Side-chain changes in a minibinder against a Saccharopolyspora shandongensis NACHT domain-containing protein

The site on this NACHT domain-containing protein posed a mixed chemical problem: a binder had to cover leucine, valine and phenylalanine side chains while accommodating the arginines, serines and glutamines among them.

Target sequence: MLLASSRLATLTGVGGVGKTRLALRVAAHAQRSFPAGVFLAQLADLNDPGLVPQVVAIAAGLRDHSDDPVAALSGYLADKQALLVLDNCEHLCDACGFLISELLQTCPQVRVLTTSRQALRIAGEQVFVVPPLSTVDPDQPMTPDDLEQYEAAKLPLALRCVR

Starting binder, 89 residues: QSAFENAKEIIEFLKERAKESGDEELRELAKELEEKFKKFEENRDEETFEEFVEVAEEVFEEMHENGNIDLVIFLHIALFFVKQAMKNQ

Co-folded model of the target and the binder:
């Protein structure tokens, strides 16, 4: 049966080891396991921790009409089997941790996948240290194919035919 | 550490989590996944790779039907490294 401690996975490791690429591949292939969708929040360019809940709500498809995006997310996701992917949490760890903790308490069928240079250090977090990918050395620059794959994963995954 | 070693560690973790799930079919499939991985690791050819992928798809189906959603993420991570190992042949 379900193990409660497995609802949050955090991919950690040094920069340049392909954590984002791995998370995007997982998100792309997980579509059939999450009927309510797989939603990607890319946090690399976000500087204001107070905006984390709103950015995640927008990524989940909520319109920004609420003064309380945490409550809006919780209400929307309460009965949904969905995956939230939060990319580049390292500079927003406390804000991400707070939001994730709230959602996991109120949304029993939601799962969360994060990427971060360090663990979020919240209850229920399963930390997976991503070893160097065999095709991506930490000291090697990103290739054009890596960037193209990253951009393709920004598209709604539920609209793509996998085969 | 190589893509084979990374994949092996994740598959062993996945097998242990399948034992804890209480889903007997998932436990048997995870054992078969490990056996096909070892065969791929030994032979390093397209045939054994494809046999591994076929079992991985059966594992996905069981995870989806039984609600072991958290394991879906770990299986995708393992598949990522197995595919990288094949590309490095």
């Amino acid at each position: 049966m379900l193990l409660a401690s497995s609802r949050l996975a955090t991919l950690t490791g040094v920069g340049g080891v392909g954590k984002t690429r791995l998370a995007l591949r997982v998100a792309a292939h997980a579509q059939r396991s999450f009927p309510a969708g797989v939603f990607l929040a890319q946090l690399a360019d976000l500087n204001d921790p107070g905006l984390v809940p709103q950015v995640v709500a927008i990524a989940a498809g909520l319109r920004d009409h609420s003064d309380d995006p945490v409550a809006a997310l919780s209400g929307y996701l309460a009965d949904k089997q969905a995956l939230l992917v939060l990319d580049n949490c390292e500079h927003l760890c406390d804000a991400c941790g707070f939001l994730i903790s709230e959602l996991l308490q109120t949304c029993p069928q939601v799962r969360v996948l994060t990427t971060s240079r360090q663990a979020l250090r919240i209850a229920g977090e399963q930390v997976f240290v991503v070893p160097p990918l065999s095709t991506v050395d930490p000291d090697q620059p990103m290739t054009p194919d890596d960037l193209e794959q990253y951009e393709a994963a920004k598209l709604p995954l539920a609209l793509r035919c996998v085969r | 550490q190589s893509a084979f070693e990374n994949a092996k560690e994740i598959i062993e973790f996945l097998k242990e989590r399948a034992k804890e799930s209480g889903d007997e079919e998932l436990r048997e499939l995870a054992k078969e996944l490990e056996e096909k991985f070892k065969k791929f690791e030994e032979n390093r050819d397209e045939e054994t790779f494809e046999e591994f992928v076929e079992v991985a798809e059966e594992v996905f189906e069981e995870m989806h039907e039984n609600g072991n959603i958290d394991l879906v993420i770990f299986l995708h991570i393992a598949l990522f490294f197995v595919k990288q190992a094949m590309k490095n042949q």

Helix 4 of the binder lay against the nonpolar surface, the preceding loop reached target S6, S33, F34 and Q81, and helices 1 and 3 added contacts. All structures and effects on binding were computed rather than measured, with each verdict reflecting a prediction model's assessment of the interface. Each candidate was compared with the parent sequence, the best design up to that point. Residues belong to the binder unless marked as the target's.

(1) D70->T with F80->Y left predicted affinity about unchanged, and the parent sequence was kept. Loop residue D70 had hydrogen-bonded to target S6, whereas T70 bonded to target R111 in a shifted pose. On helix 4, Y80 retained the phenylalanine's contacts with target L22 and R25 but lost target L133. Gains and losses may have balanced.

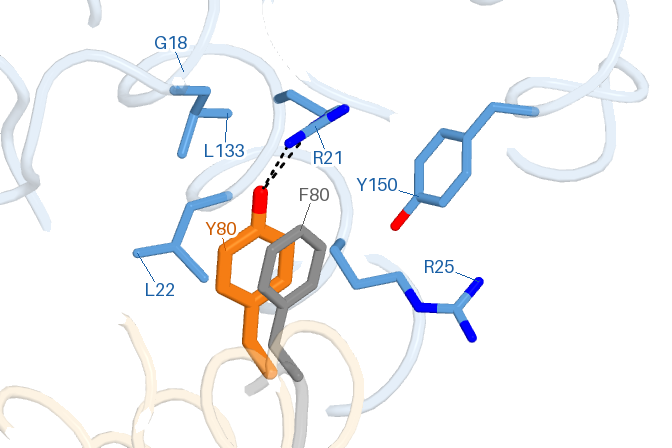
F80->Y near target L22, R25 and L133, with the old side chain gray, the new one orange and target residues blue. In every panel, a dashed line is a polar contact in that particular model; the discussion ignores those that don't recur across predictions.

(2) A3->V, I69->T and V72->R together ranked far lower, and no reliable complex was predicted. A3 had made no steady contact, but I69 had rested against target S33, F34 and Q81, and V72 against target S33. Polar or charged replacements may have disrupted that packing, although no mutation was isolated.

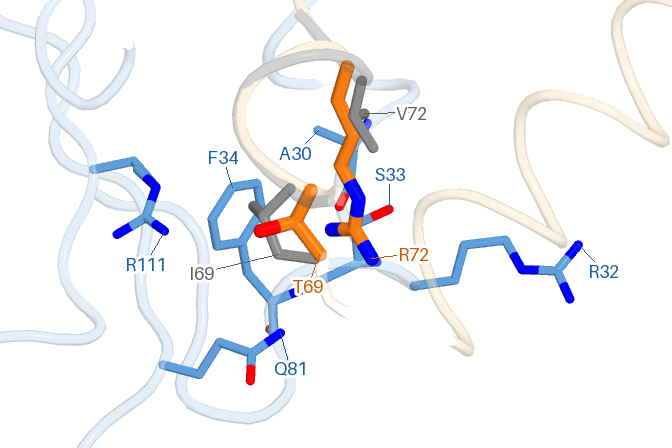
I69->T and V72->R, overlaid on the parent sequence's pose near target S33, F34 and Q81.

(3) With E20->K, S21->G and F81->Y, predicted affinity was lower and the binder's placement became uncertain. Of the original residues, only F81 had steadily touched the target, at P131. The added hydroxyl may have suited that nonpolar contact poorly, or glycine may have loosened helix 1.

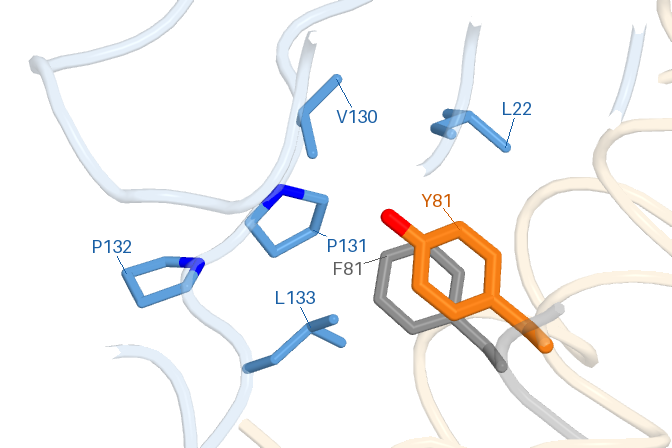
F81->Y beside target V130, P131 and L133.

(4) The candidate carrying N6->H, I69->A and A85->P greatly underperformed in silico and had no dependable pose. N6 had only grazed target P131, and A85 had lacked a steady partner. Alanine removed much of the side chain that had met target S33, F34 and Q81, while proline could have distorted helix 4.

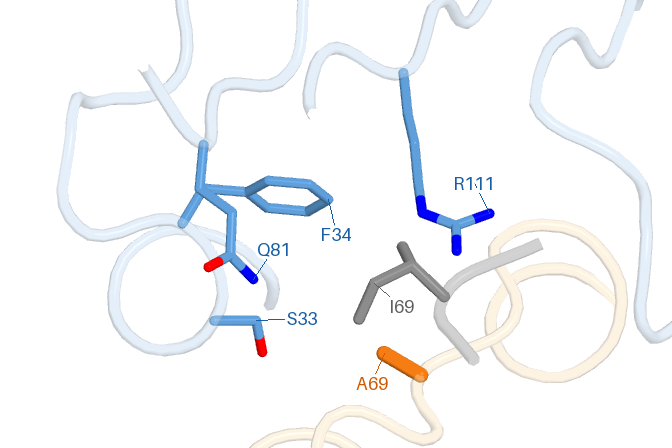
I69->A near target S33, F34 and Q81.

(5) H76->W was predicted to strengthen binding and entered the parent sequence. This helix 4 position still lay against target V26, H29 and A30, although the histidine's hydrogen bond to the target H29 backbone disappeared. The pose shifted, bringing I73 against target L83 and breaking the bond between R17 and target S6. The larger indole ring probably covered the patch well enough to outweigh those losses.

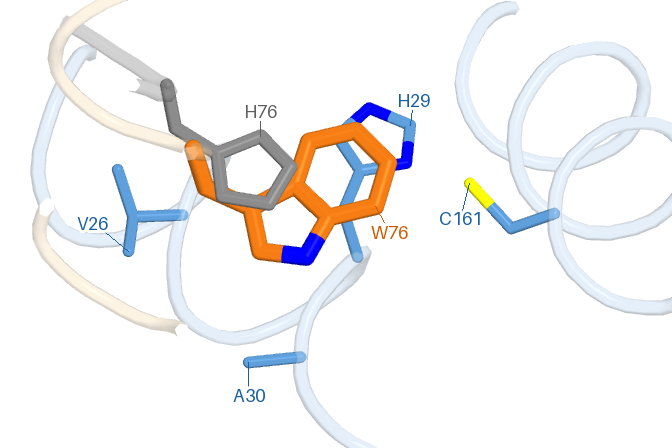
H76->W with target V26, H29 and A30.

(6) V53->I with L71->V ranked far lower and could not be placed reliably. V53 in helix 3 had made no steady target contact, and loop residue L71 had merely brushed target S6. Interface contacts did not explain the drop, which may have reflected packing within the binder.

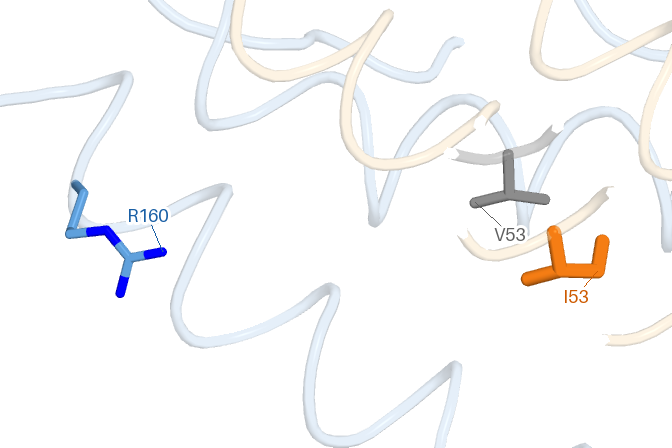
V53->I, shown with target R160.

(7) Pairing E16->Y with L71->R gave much lower predicted affinity and no trustworthy pose. E16 in helix 1 had lacked a stable target partner. Since both candidates that replaced L71 fared poorly, this leucine may have supported the loop despite scarcely reaching target S6, but the accompanying mutations left that uncertain.

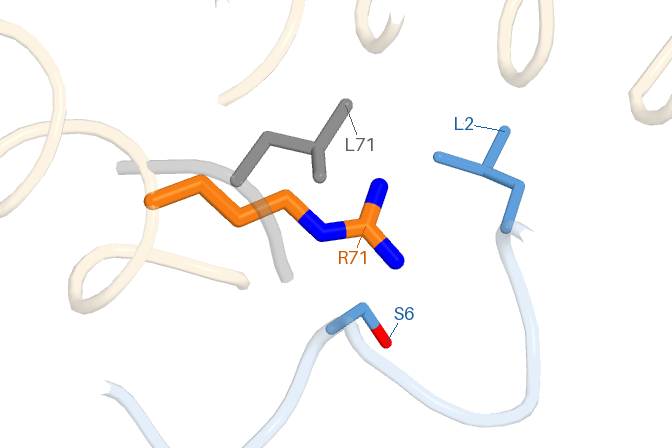
L71->R, superimposed on the parent sequence's pose near target L2 and S6.

(8) I69->L underperformed in silico. In the parent sequence, isoleucine had touched target S33 and Q81; leucine kept only the latter as the pose moved. Because the two residues differ in branching rather than size, shape appeared to matter at this loop position.

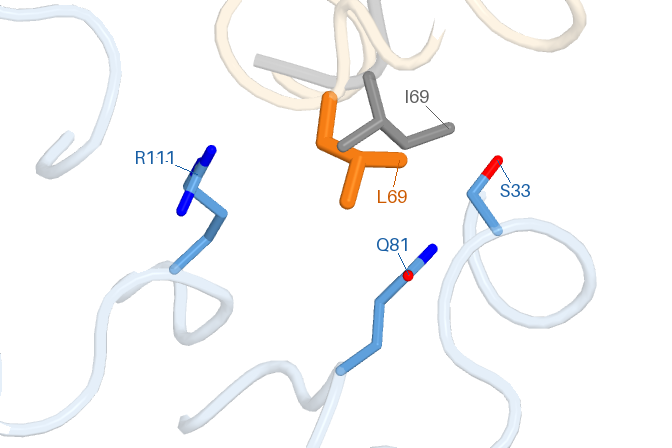
I69->L beside target S33, Q81 and R111.

(9) F74->H was predicted to weaken binding greatly. The phenylalanine, on helix 4, had lain against target S6, A9, Q126 and F128. Histidine offered a smaller, more polar ring, but without a credible model of the complex there were no new contacts to explain the result.

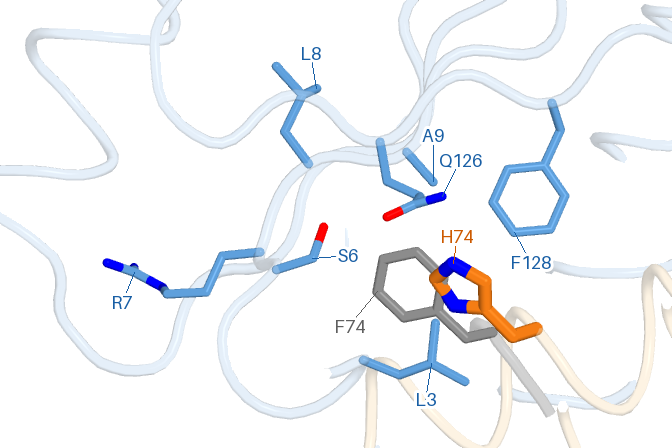
F74->H among target S6, A9, Q126 and F128.

(10) E57->W, F60->D and I73->F ranked far lower in combination. On helix 3, W57 hardly reached target H29, and D60 replaced packing against target R32 with a salt bridge. I73 had nestled among target V26, F34 and L83, whereas F73 met target A9, and W76 lost target V26 and A30 in the shifted pose. The bulkier residue at 73 may have displaced helix 4.

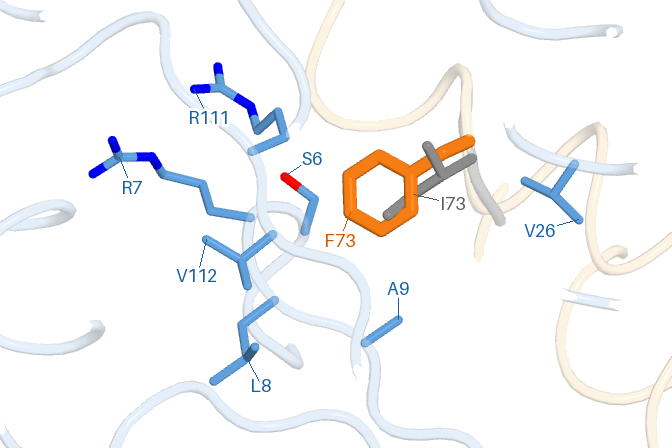
I73->F near target A9, V26 and R111.

(11) With L79->M, K83->E and Q84->L, predicted affinity was higher, and all three helix 4 mutations were carried forward. Position 79 made no steady contact before or after. Unlike K83, E83 formed a salt bridge with target R25, while position 84 moved its packing from target L133 to V136. D70 also gained a hydrogen bond to target S6. Charge pairing and a more nonpolar contact were both plausible contributors, but their effects were not separated.

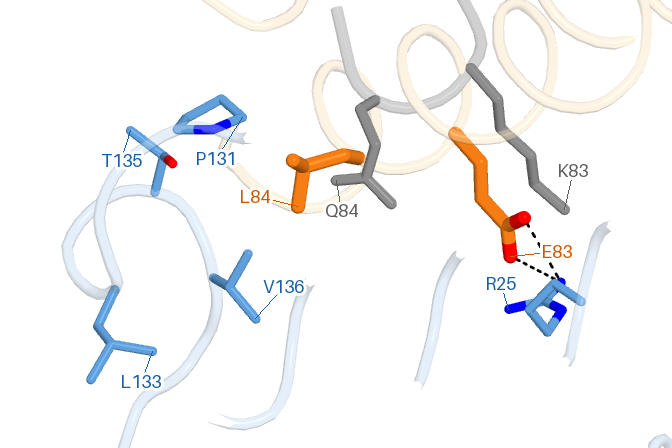
K83->E and Q84->L with target R25, L133 and V136.

(12) R17->Q underperformed in silico by a wide margin. The helix 1 arginine had hydrogen-bonded to target S6 in this parent sequence, whereas the shorter, neutral glutamine leaned on target L2. Reach or charge may have mattered, although candidate 5 had improved while losing the same bond.

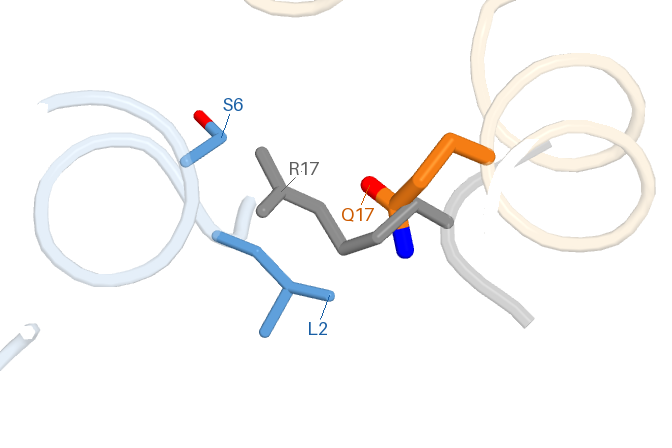
R17->Q near target L2 and S6.

(13) Together, E9->W and D70->M were predicted to weaken binding severely. W9 added a contact between helix 1 and target F128. M70 spread across target S6, R7, L8, A9 and R111, but gave up the aspartate's hydrogen bond to target S6 and salt bridge with target R111. As the pose shifted, Q1 and N6 reached target P131, while N6, H64 and I69 lost contacts with target V129, R32 and Q81, respectively. The extra packing apparently did not compensate.

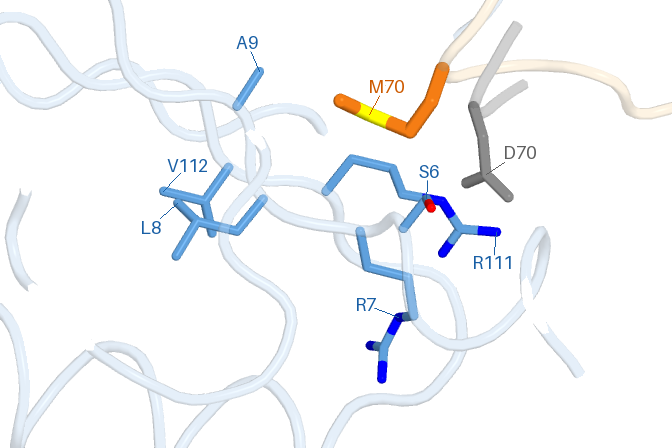
D70->M beside target S6, A9 and R111.

(14) E9->D with F74->H ranked higher, and both joined the parent sequence. Neither acid at position 9 steadily contacted the target. H74 preserved the phenylalanine's packing against target S6, Q126 and F128 and added a hydrogen bond to target Q126. I69 gained target Q109 and I77 gained target L11, although H64 lost a bond to target S33 and D70 lost contacts with target S6. The new hydrogen bond may have helped, but F74->H alone had ranked far lower in candidate 9. Its effect therefore seemed to depend on D9, the mutations from candidate 11, or both.

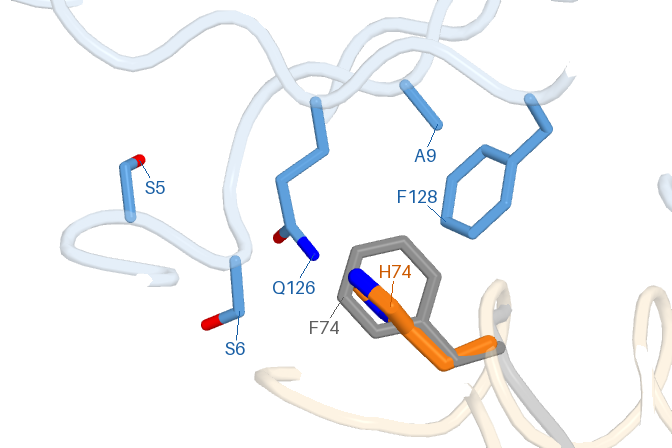
F74->H with target S6, Q126 and F128.

(15) F13->M lowered predicted affinity. On helix 1, methionine settled against target Q126, which phenylalanine had only skimmed. L71 and I73 gained contacts, while I69 lost target Q109. These changes did not clearly explain the decline; the aromatic ring may have supported the binder's own fold.

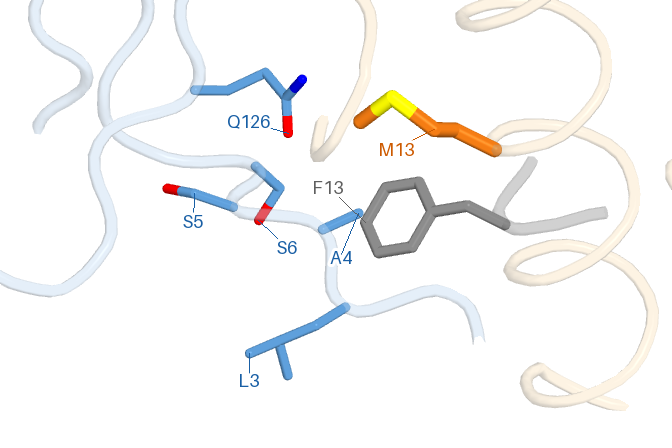
F13->M near target L3, S6 and Q126.

(16) I69->L, tested in the updated parent sequence, again ranked lower. Both side chains touched target S33, F34, Q81, Q109 and R111, so the partners alone offered no explanation. The repeated result suggested that the beta-branched isoleucine fitted this surface more closely.

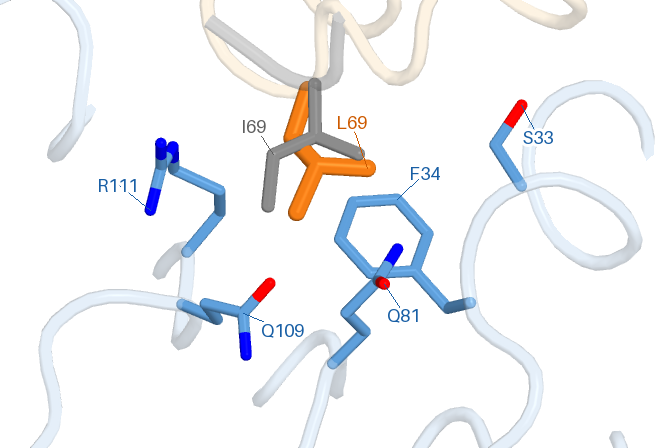
I69->L among target S33, F34, Q81, Q109 and R111.

Candidate 14 was the best overall and ranked far above the starting binder, with a confidently predicted interface. It carried E9->D, F74->H, H76->W, L79->M, K83->E and Q84->L.

Final binder: QSAFENAKDIIEFLKERAKESGDEELRELAKELEEKFKKFEENRDEETFEEFVEVAEEVFEEMHENGNIDLVIHLWIAMFFVELAMKNQ

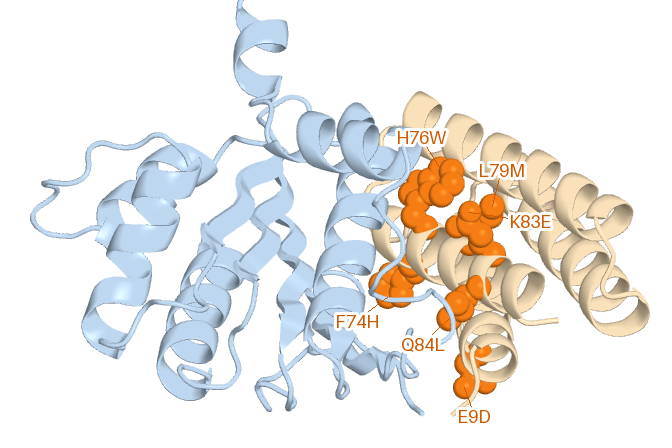
The whole final complex, with the target pale blue, the binder pale orange and side chains differing from the start shown as orange spheres.

The predictions favored a largely nonpolar helix 4 face: I73 and I77 around target V26, a large aromatic at 76 over target V26, H29 and A30, and F80, F81 and L84 toward target L22, P131 and L133. Only W76 was predicted to help on its own. Around this face, the preferred design paired acids at 61, 70 and 83 with target R32, R111 and R25, respectively, and kept isoleucine at 69, phenylalanine at 13 and arginine at 17. Histidine at 74, bonded to target Q126, was favored only alongside other mutations. The predictions argued against even a conservative replacement of I69 and, less certainly because the mutations came in groups, against replacing L71 or introducing methionine at 70, arginine at 72, phenylalanine at 73 or proline in helix 4.